# Fitting an antibody to a helix and loop of a DNA repair methyltransferase

This site posed a problem of mixed chemistry. A helix presented charged groups and amides between leucines, while a nearby loop offered hydrophobic side chains and exposed backbone. An antibody had to cover the greasy patches without leaving the polar groups short of partners.

The target was a bacterial methylated-DNA--protein-cysteine methyltransferase: MTDKTASELKEYFSGRRKSFDIPLAPQGTQFQRNVWDALCQIPYGETRTYKEIAKAIGKPNASRAVGMANNKNSILLLIPCHRVIGSNGSLVGYAGGIDIKEKLLQLEQNNKFTEE

The starting antibody Fv was: VH: DVQLQESGPSLVKPSQTLSLTCSVTGDSISGGFWSWIRKFPGNRLEYMGYVFGGRTTYYNPSLKSRISITRDTSKNQYYLDLNSVTTEDTATYYCANLARDYWGQGTLVTVSA VL: DIVLTQSPATLSVTPGNSVSLSCRASQSVGGFLHWYQQKSHESPRLLIKYVDTRESGIPSRFRGRGRGTRFRLSINSVETEDFGMYFCQQSNRRPYTFGGGTKLEIK

Backbone model:
Amino acid sequence: MTDKTASELKEYFSGRRKSFDIPLAPQGTQFQRNVWDALCQIPYGETRTYKEIAKAIGKPNASRAVGMANNKNSILLLIPCHRVIGSNGSLVGYAGGIDIKEKLLQLEQNNKFTEE
Amino acid sequence: DVQLQESGPSLVKPSQTLSLTCSVTGDSISGGFWSWIRKFPGNRLEYMGYVFGGRTTYYNPSLKSRISITRDTSKNQYYLDLNSVTTEDTATYYCANLARDYWGQGTLVTVSA
Amino acid sequence: DIVLTQSPATLSVTPGNSVSLSCRASQSVGGFLHWYQQKSHESPRLLIKYVDTRESGIPSRFRGRGRGTRFRLSINSVETEDFGMYFCQQSNRRPYTFGGGTKLEIK
């Protein structure tokens, strides 16, 4: 972890940072990279369903595979997999644990309209 | 502007179920954490629980066997049911979304024979 | 449960003077500590979120500081509309809990 990464994470958890200025090169299959790219387009303080992500990458019947790719994300927070929820709106699956997902979503919702 | 408004009975008898409705205008309840919080005589606040989406709930362990929080997105309402009440459940009940600082006006519910 | 202990229970102050309110947690809450104001027969109102970030519309005379288990809310040059109850609240660990409150009243 670089000093820049640590500094940006501290700003994020204080509610002051909404996006990261850190280059990413996650390794995976083309399908996994397509999913991760779509996750990065979810705005701060918003959520999308697994079905919506599947549609966005042009594979509308691949919700389960999207969920599997979401769980293989090795760069939590920087690739915002915490912003993806179940198709019925349920708070499901997160590599860092459901408790952490709840904290992250509440943090982002609380600060969505706060100026940086 | 967003408005939350509690409705329901102001008096409930012991052993009955306390049922309250929160009506939300100006924002959708389909996302976010929609909570119930109560304030006892003497100014003690208690976080009761939330509903998120259609299936995810959290209930304070002190209430888990008695509490249910549900929602109806078509009416943009969410609900509190508290079973088997006693006089110790007398409090002002608020619906709230803490992450957005949304609060209802609060409704006093008295539990008395 | 994480217990939040607020002191003093009551604080009497002349408008124009400054005050500081204390909140102590029974275990670390990290940066997940918030401050609310509640006036009689009104709903709570968020003042400070995540230790030191003012909610939109909150005057700059309200300032928060602290970390871990020890937190303070400062009000510089108290105004007459500031009188009421102040609660700290933690969101680090479920169940979320509130402090017992500090009543700020006119001297």

All structures and binding effects described here were predicted by computation, not measured in a laboratory. Residues are numbered sequentially along each chain, not by an antibody numbering scheme. Each design was made from the current lead, initially the starting antibody, and compared with it.

## The helix face and its rim

The first design changed heavy-chain G to F at position 32 and A to I at position 99. G32 had grazed target Q109, while A99 had packed against target Q106 and N110 and hydrogen-bonded to N110 through its backbone. The pair was predicted to impair binding severely. No reliable pose emerged, perhaps because the larger side chains crowded the helix.

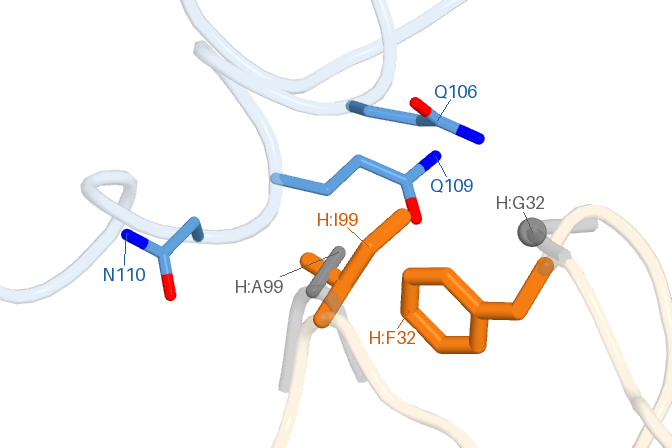
Heavy-chain A to I at position 99 and G to F at position 32 near target Q106, Q109 and N110, with old side chains gray, new ones orange and target residues blue. Each close-up shows one of several predicted models, with close polar atoms joined by dashes; the discussion ignores those that don't recur across predictions.

The next combined heavy-chain G to I at position 54, which had brushed target N88 and G89, with light-chain T to D at position 53, which had skimmed target S14. This was predicted to be very harmful. The complex could not be modelled confidently, and such faint original contacts did not explain why.

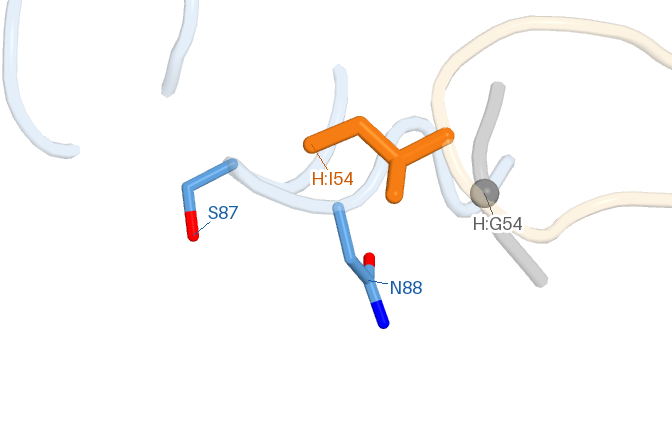
Heavy-chain G to I at position 54 beside target S87 and N88.

In the light chain, F to L at position 32 accompanied Y to F at position 96. F32 had rested on target K103, and Y96 had hydrogen-bonded to target E102 and Q106. Predicted binding fell sharply, with no dependable pose. Losing the tyrosine hydroxyl may have stranded those polar partners, though the smaller leucine could also have mattered.

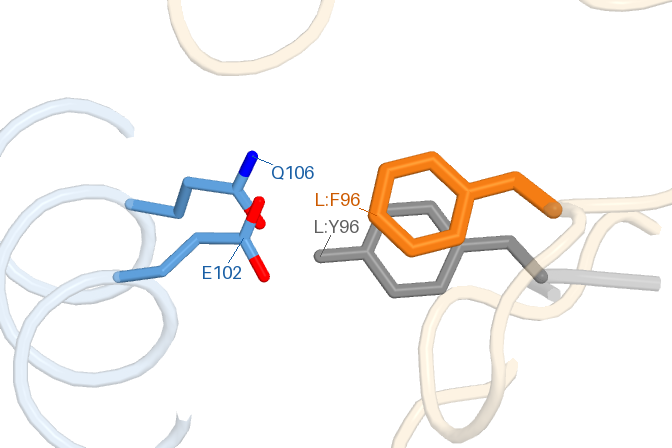
Light-chain Y to F at position 96 with target E102 and Q106.

Another design made heavy-chain G to L at position 32, near target Q109, and R to E at position 55, where arginine had leaned on target N88. It was predicted to impair binding greatly. Without a credible pose, the added bulk and the charge reversal could not be judged separately.

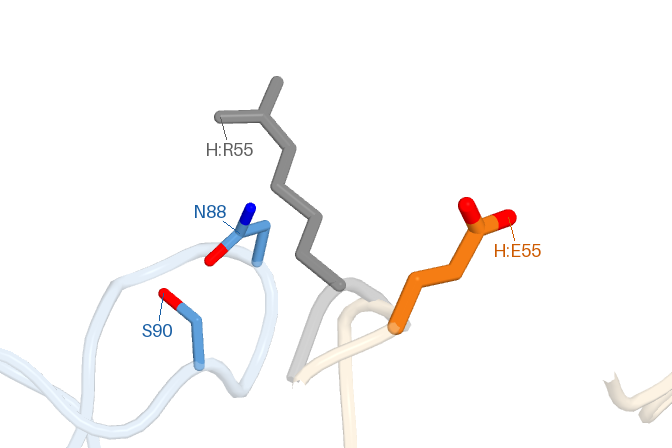
Heavy-chain R to E at position 55 near target N88 and S90.

Light-chain F to D at position 32 and Y to D at position 50 replaced rings that had covered target K103 and target L107 and N110, respectively. The predicted harm was large, and no convincing pose was found. Short, charged aspartates were probably poor substitutes for broad packing surfaces, even beside a lysine.

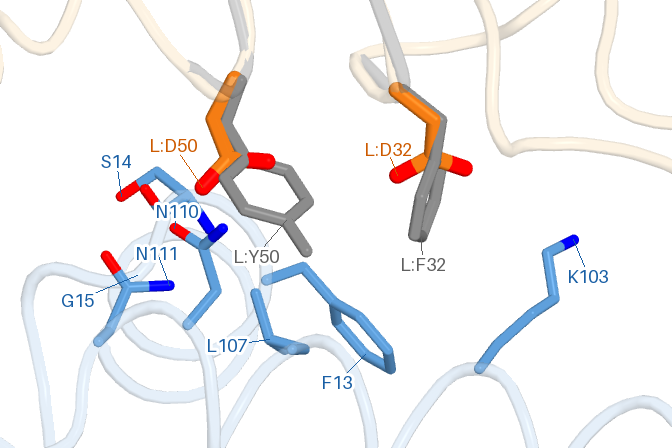
Light-chain Y to D at position 50 and F to D at position 32, laid onto the earlier pose near target K103, L107 and N110.

Light-chain T to V at position 53, at the edge near target S14, came with Y to P at position 96, the partner of target E102 and Q106. Together they were predicted to be very harmful, leaving the pose unresolved. Proline could not supply the tyrosine's hydrogen bonds and may have distorted the loop.

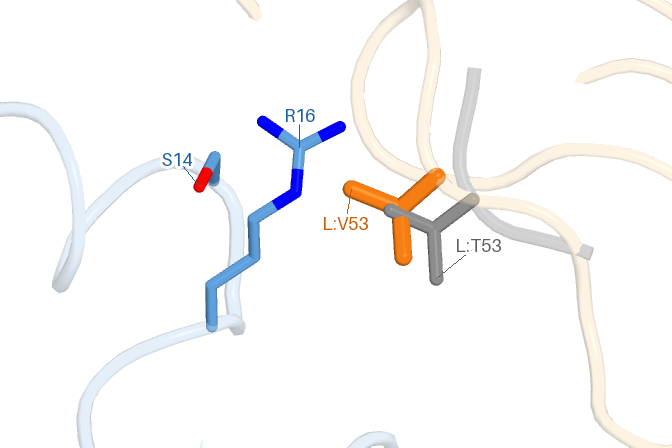
Light-chain T to V at position 53 near target S14 and R16.

## The heavy-chain loops and their light-chain neighbours

Heavy-chain G to R at position 31, which had no steady contact, was paired with A to N at position 99, which had sat against target Q106 and N110. This design was predicted to improve binding and became the current lead. N99 hydrogen-bonded to both residues and also packed on target Q109, while R31 found no stable partner. Light-chain Y50 gained a hydrogen bond to N110, and heavy-chain R100 left Q109. A compact amide among target amides was the likelier source of the gain, although it was not tested alone.

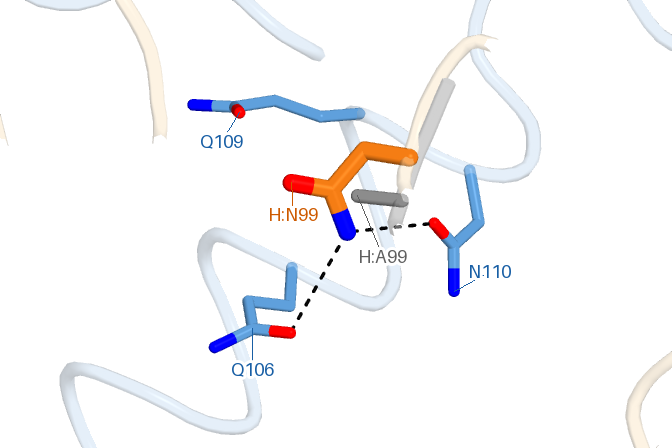
Heavy-chain A to N at position 99 among target Q106, Q109 and N110.

Next came heavy-chain R to G at position 55, which had lain against target N88 and S90, and light-chain D to T at position 52, which had made no lasting contact. The mutations were predicted to be helpful, and both were carried forward. Neither new residue touched the target steadily, so contacts did not explain the gain. Glycine may have eased the turn of the heavy-chain loop.

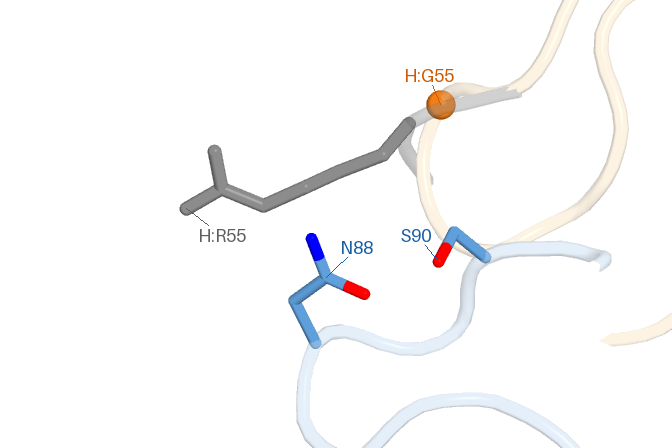
Heavy-chain R to G at position 55 near target N88 and S90.

Light-chain Y to L at position 50 was combined with T to P at position 53. Y50 had covered target L107, N110 and N111 and hydrogen-bonded to N110, whereas T53 had only grazed target S14 and T114. The design was predicted to impair binding and was set aside. L50 reached S14 and L107 but neither asparagine, P53 brushed S14, and light-chain K49 lost its hydrogen bond to T114. Leucine seemed to cover this patch less well than a ring.

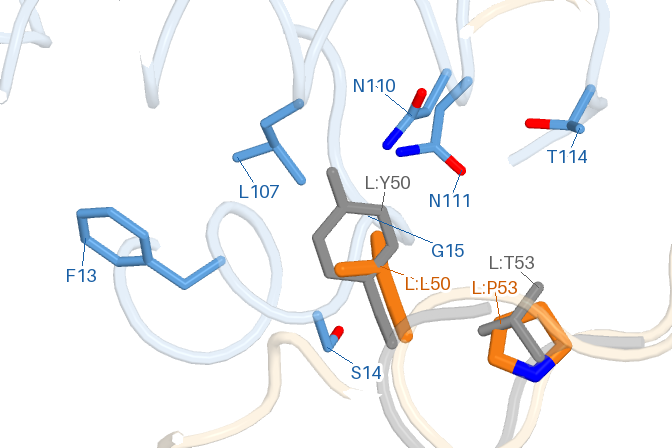
Light-chain Y to L at position 50 and T to P at position 53 near target S14, L107, N110 and N111.

## The target loop and the ends of the helix

In the heavy chain, G to P at position 54 was joined by R to K at position 100. G54 had formed a backbone hydrogen bond with target G89, and R100 had packed on target F113. Predicted binding suffered badly. P54 touched target I85 and G89 without that bond, heavy-chain T56 shifted from target L91 to the G89 and S90 backbone, and K100 barely reached the target. Proline, lacking a backbone NH, may have upset the pairing of the loops.

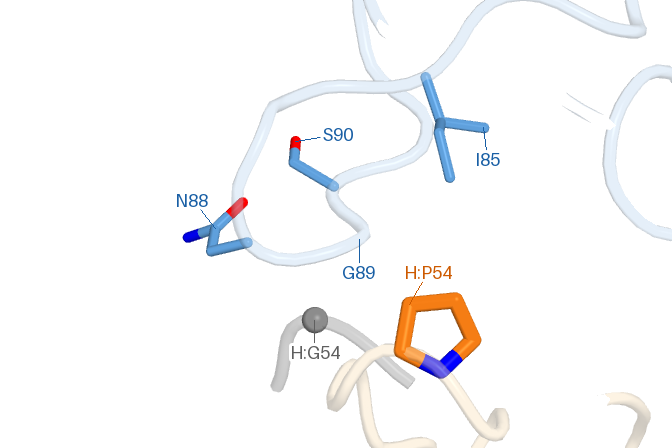
Heavy-chain G to P at position 54 against target I85, N88, G89 and S90.

Heavy-chain G to Y at position 32, beside target Q109, came with light-chain R to S at position 94, which had formed a salt bridge with target E102. This was predicted to be harmful. Y32 packed on Q109, but S94 made no steady contact, and packing by heavy-chain N99 and light-chain Y96 loosened. The added ring apparently did not make up for the missing charge pair.

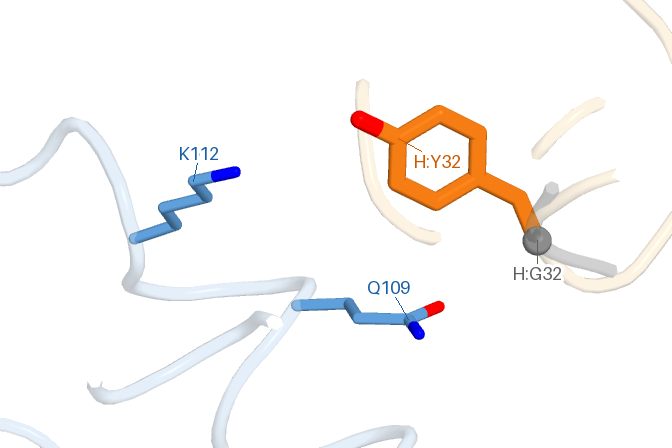
Heavy-chain G to Y at position 32 near target Q109 and K112.

Heavy-chain G to K at position 54, the backbone partner of target G89, was tried with light-chain K to Y at position 49, which had hydrogen-bonded to target T114 and the N110 backbone. The pair was predicted to impair binding greatly and gave no trustworthy pose. Every replacement of G54 had accompanied a large loss, suggesting a need for glycine, but each came with a second mutation.

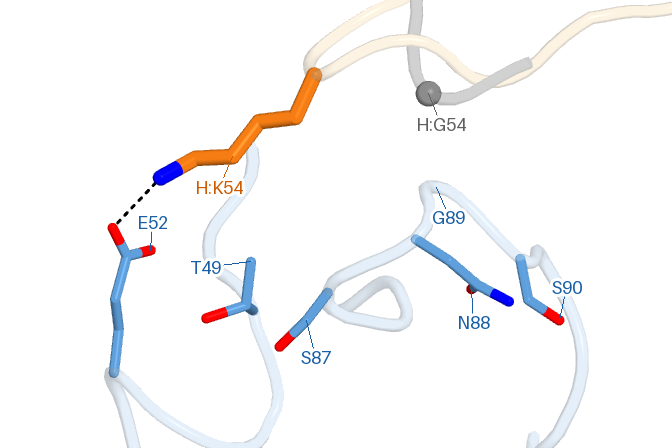
Heavy-chain G to K at position 54 near target N88, G89 and S90.

## The aromatic side chains across the interface

Heavy-chain N to H at position 99 and light-chain Y to F at position 50 both altered hydrogen-bond partners of target N110; N99 had also bonded to target Q106. The design was predicted to be very harmful, and its pose was uncertain. Histidine may have fitted poorly among the amides, or the hydroxyl may have been missed.

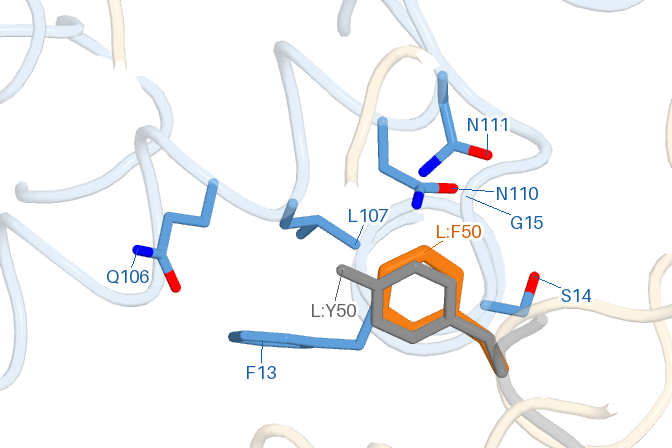
Light-chain Y to F at position 50 near target L107, N110 and N111.

Heavy-chain Y to M at position 50 and F to W at position 52 changed residues that had hydrogen-bonded to target E102 and packed on target I85 and L91, respectively. A large loss of binding was predicted. M50 only skimmed E102 and Q106. W52 kept its packing and bonded to the target G89 backbone, but heavy-chain T56 lost L91. The larger ring may have displaced its neighbour while E102 lost a donor.

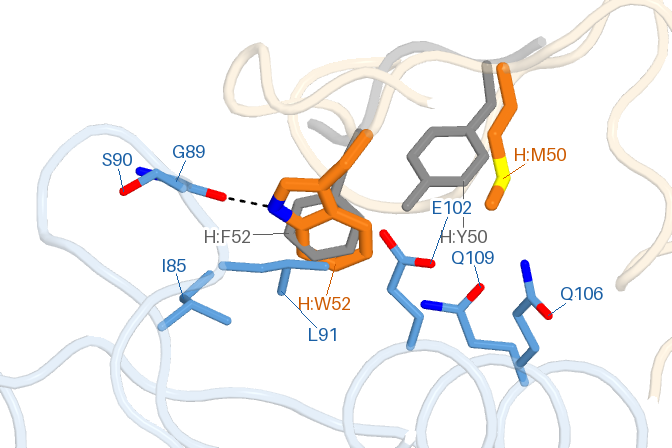
Heavy-chain F to W at position 52 and Y to M at position 50 with target I85, G89, L91 and E102.

Heavy-chain F to D at position 52, over target I85 and L91, was paired with light-chain S to D at position 91, which had lightly touched target K103. These mutations were predicted to impair binding severely, and no reliable pose remained. Burying a carboxylate against hydrophobic side chains was a plausible cause.

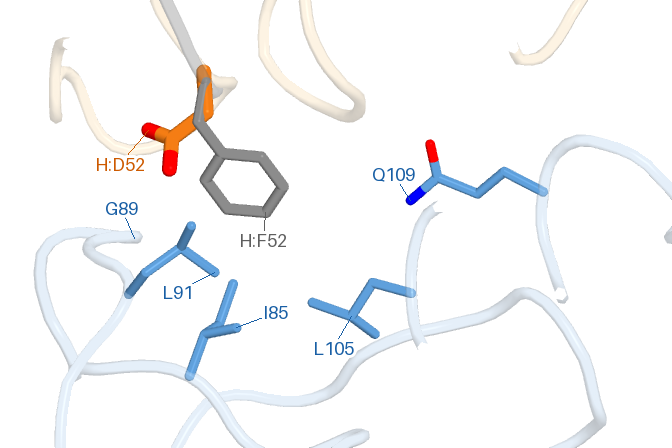
Heavy-chain F to D at position 52, laid onto the earlier pose near target I85 and L91.

Light-chain G to S at position 30, which had no steady contact, accompanied Y to F at position 50, which had packed on target L107, N110 and N111 and bonded to N110. This was predicted to improve binding and became the current lead. F50 kept that packing without the hydrogen bond, S30 stayed clear of the target, and heavy-chain R31 gained a bond to the target T47 backbone. The ring thus seemed to matter more than its hydroxyl, which pointed to heavy-chain H99 as the likelier problem in the earlier pairing.

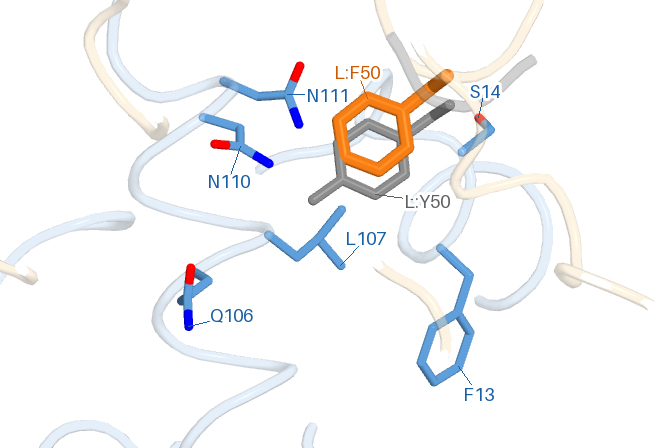
Light-chain Y to F at position 50 against target L107, N110 and N111.

## What this target wanted from a binder

That design was the best overall, predicted to bind far better than the start, with a moderately confident interface. It carried heavy-chain R31, G55 and N99 and light-chain S30, T52 and F50: VH: DVQLQESGPSLVKPSQTLSLTCSVTGDSISRGFWSWIRKFPGNRLEYMGYVFGGGTTYYNPSLKSRISITRDTSKNQYYLDLNSVTTEDTATYYCANLNRDYWGQGTLVTVSA VL: DIVLTQSPATLSVTPGNSVSLSCRASQSVSGFLHWYQQKSHESPRLLIKFVTTRESGIPSRFRGRGRGTRFRLSINSVETEDFGMYFCQQSNRRPYTFGGGTKLEIK

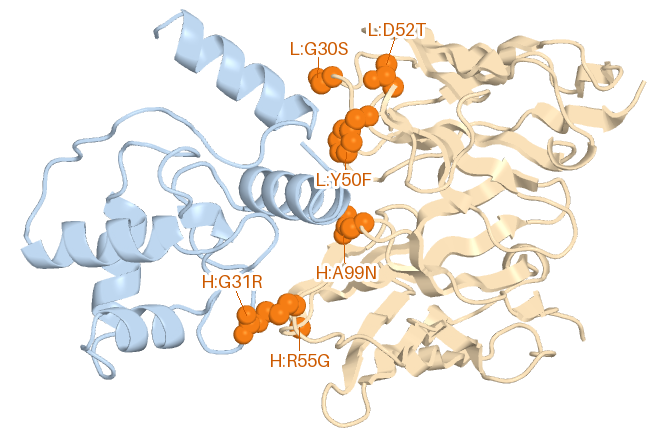
The final complex, with the target pale blue, the binder pale orange and side chains that differ from the start as orange spheres.

The predictions favored polar partners along the helix: a small amide at heavy-chain 99 for target Q106 and N110, tyrosines at heavy-chain 50 and light-chain 96 for target E102, and arginine at light-chain 94 for target D99 and E102. Light-chain K49 held the far end, near target N110 and T114.

They also favored aromatic cover, with heavy-chain F33 and F52 around target L91, light-chain F32 on target K103 and light-chain F50 on target L107. Against the target loop, they favored glycines at heavy-chain 54 and 55, with heavy-chain T56 bonding to the L91 backbone.

They disfavored aspartate in place of packing rings, prolines in contact loops, bulkier residues at heavy-chain 32 or 99, and removal of the partners of target E102. Because mutations came in pairs, each preference remained an inference.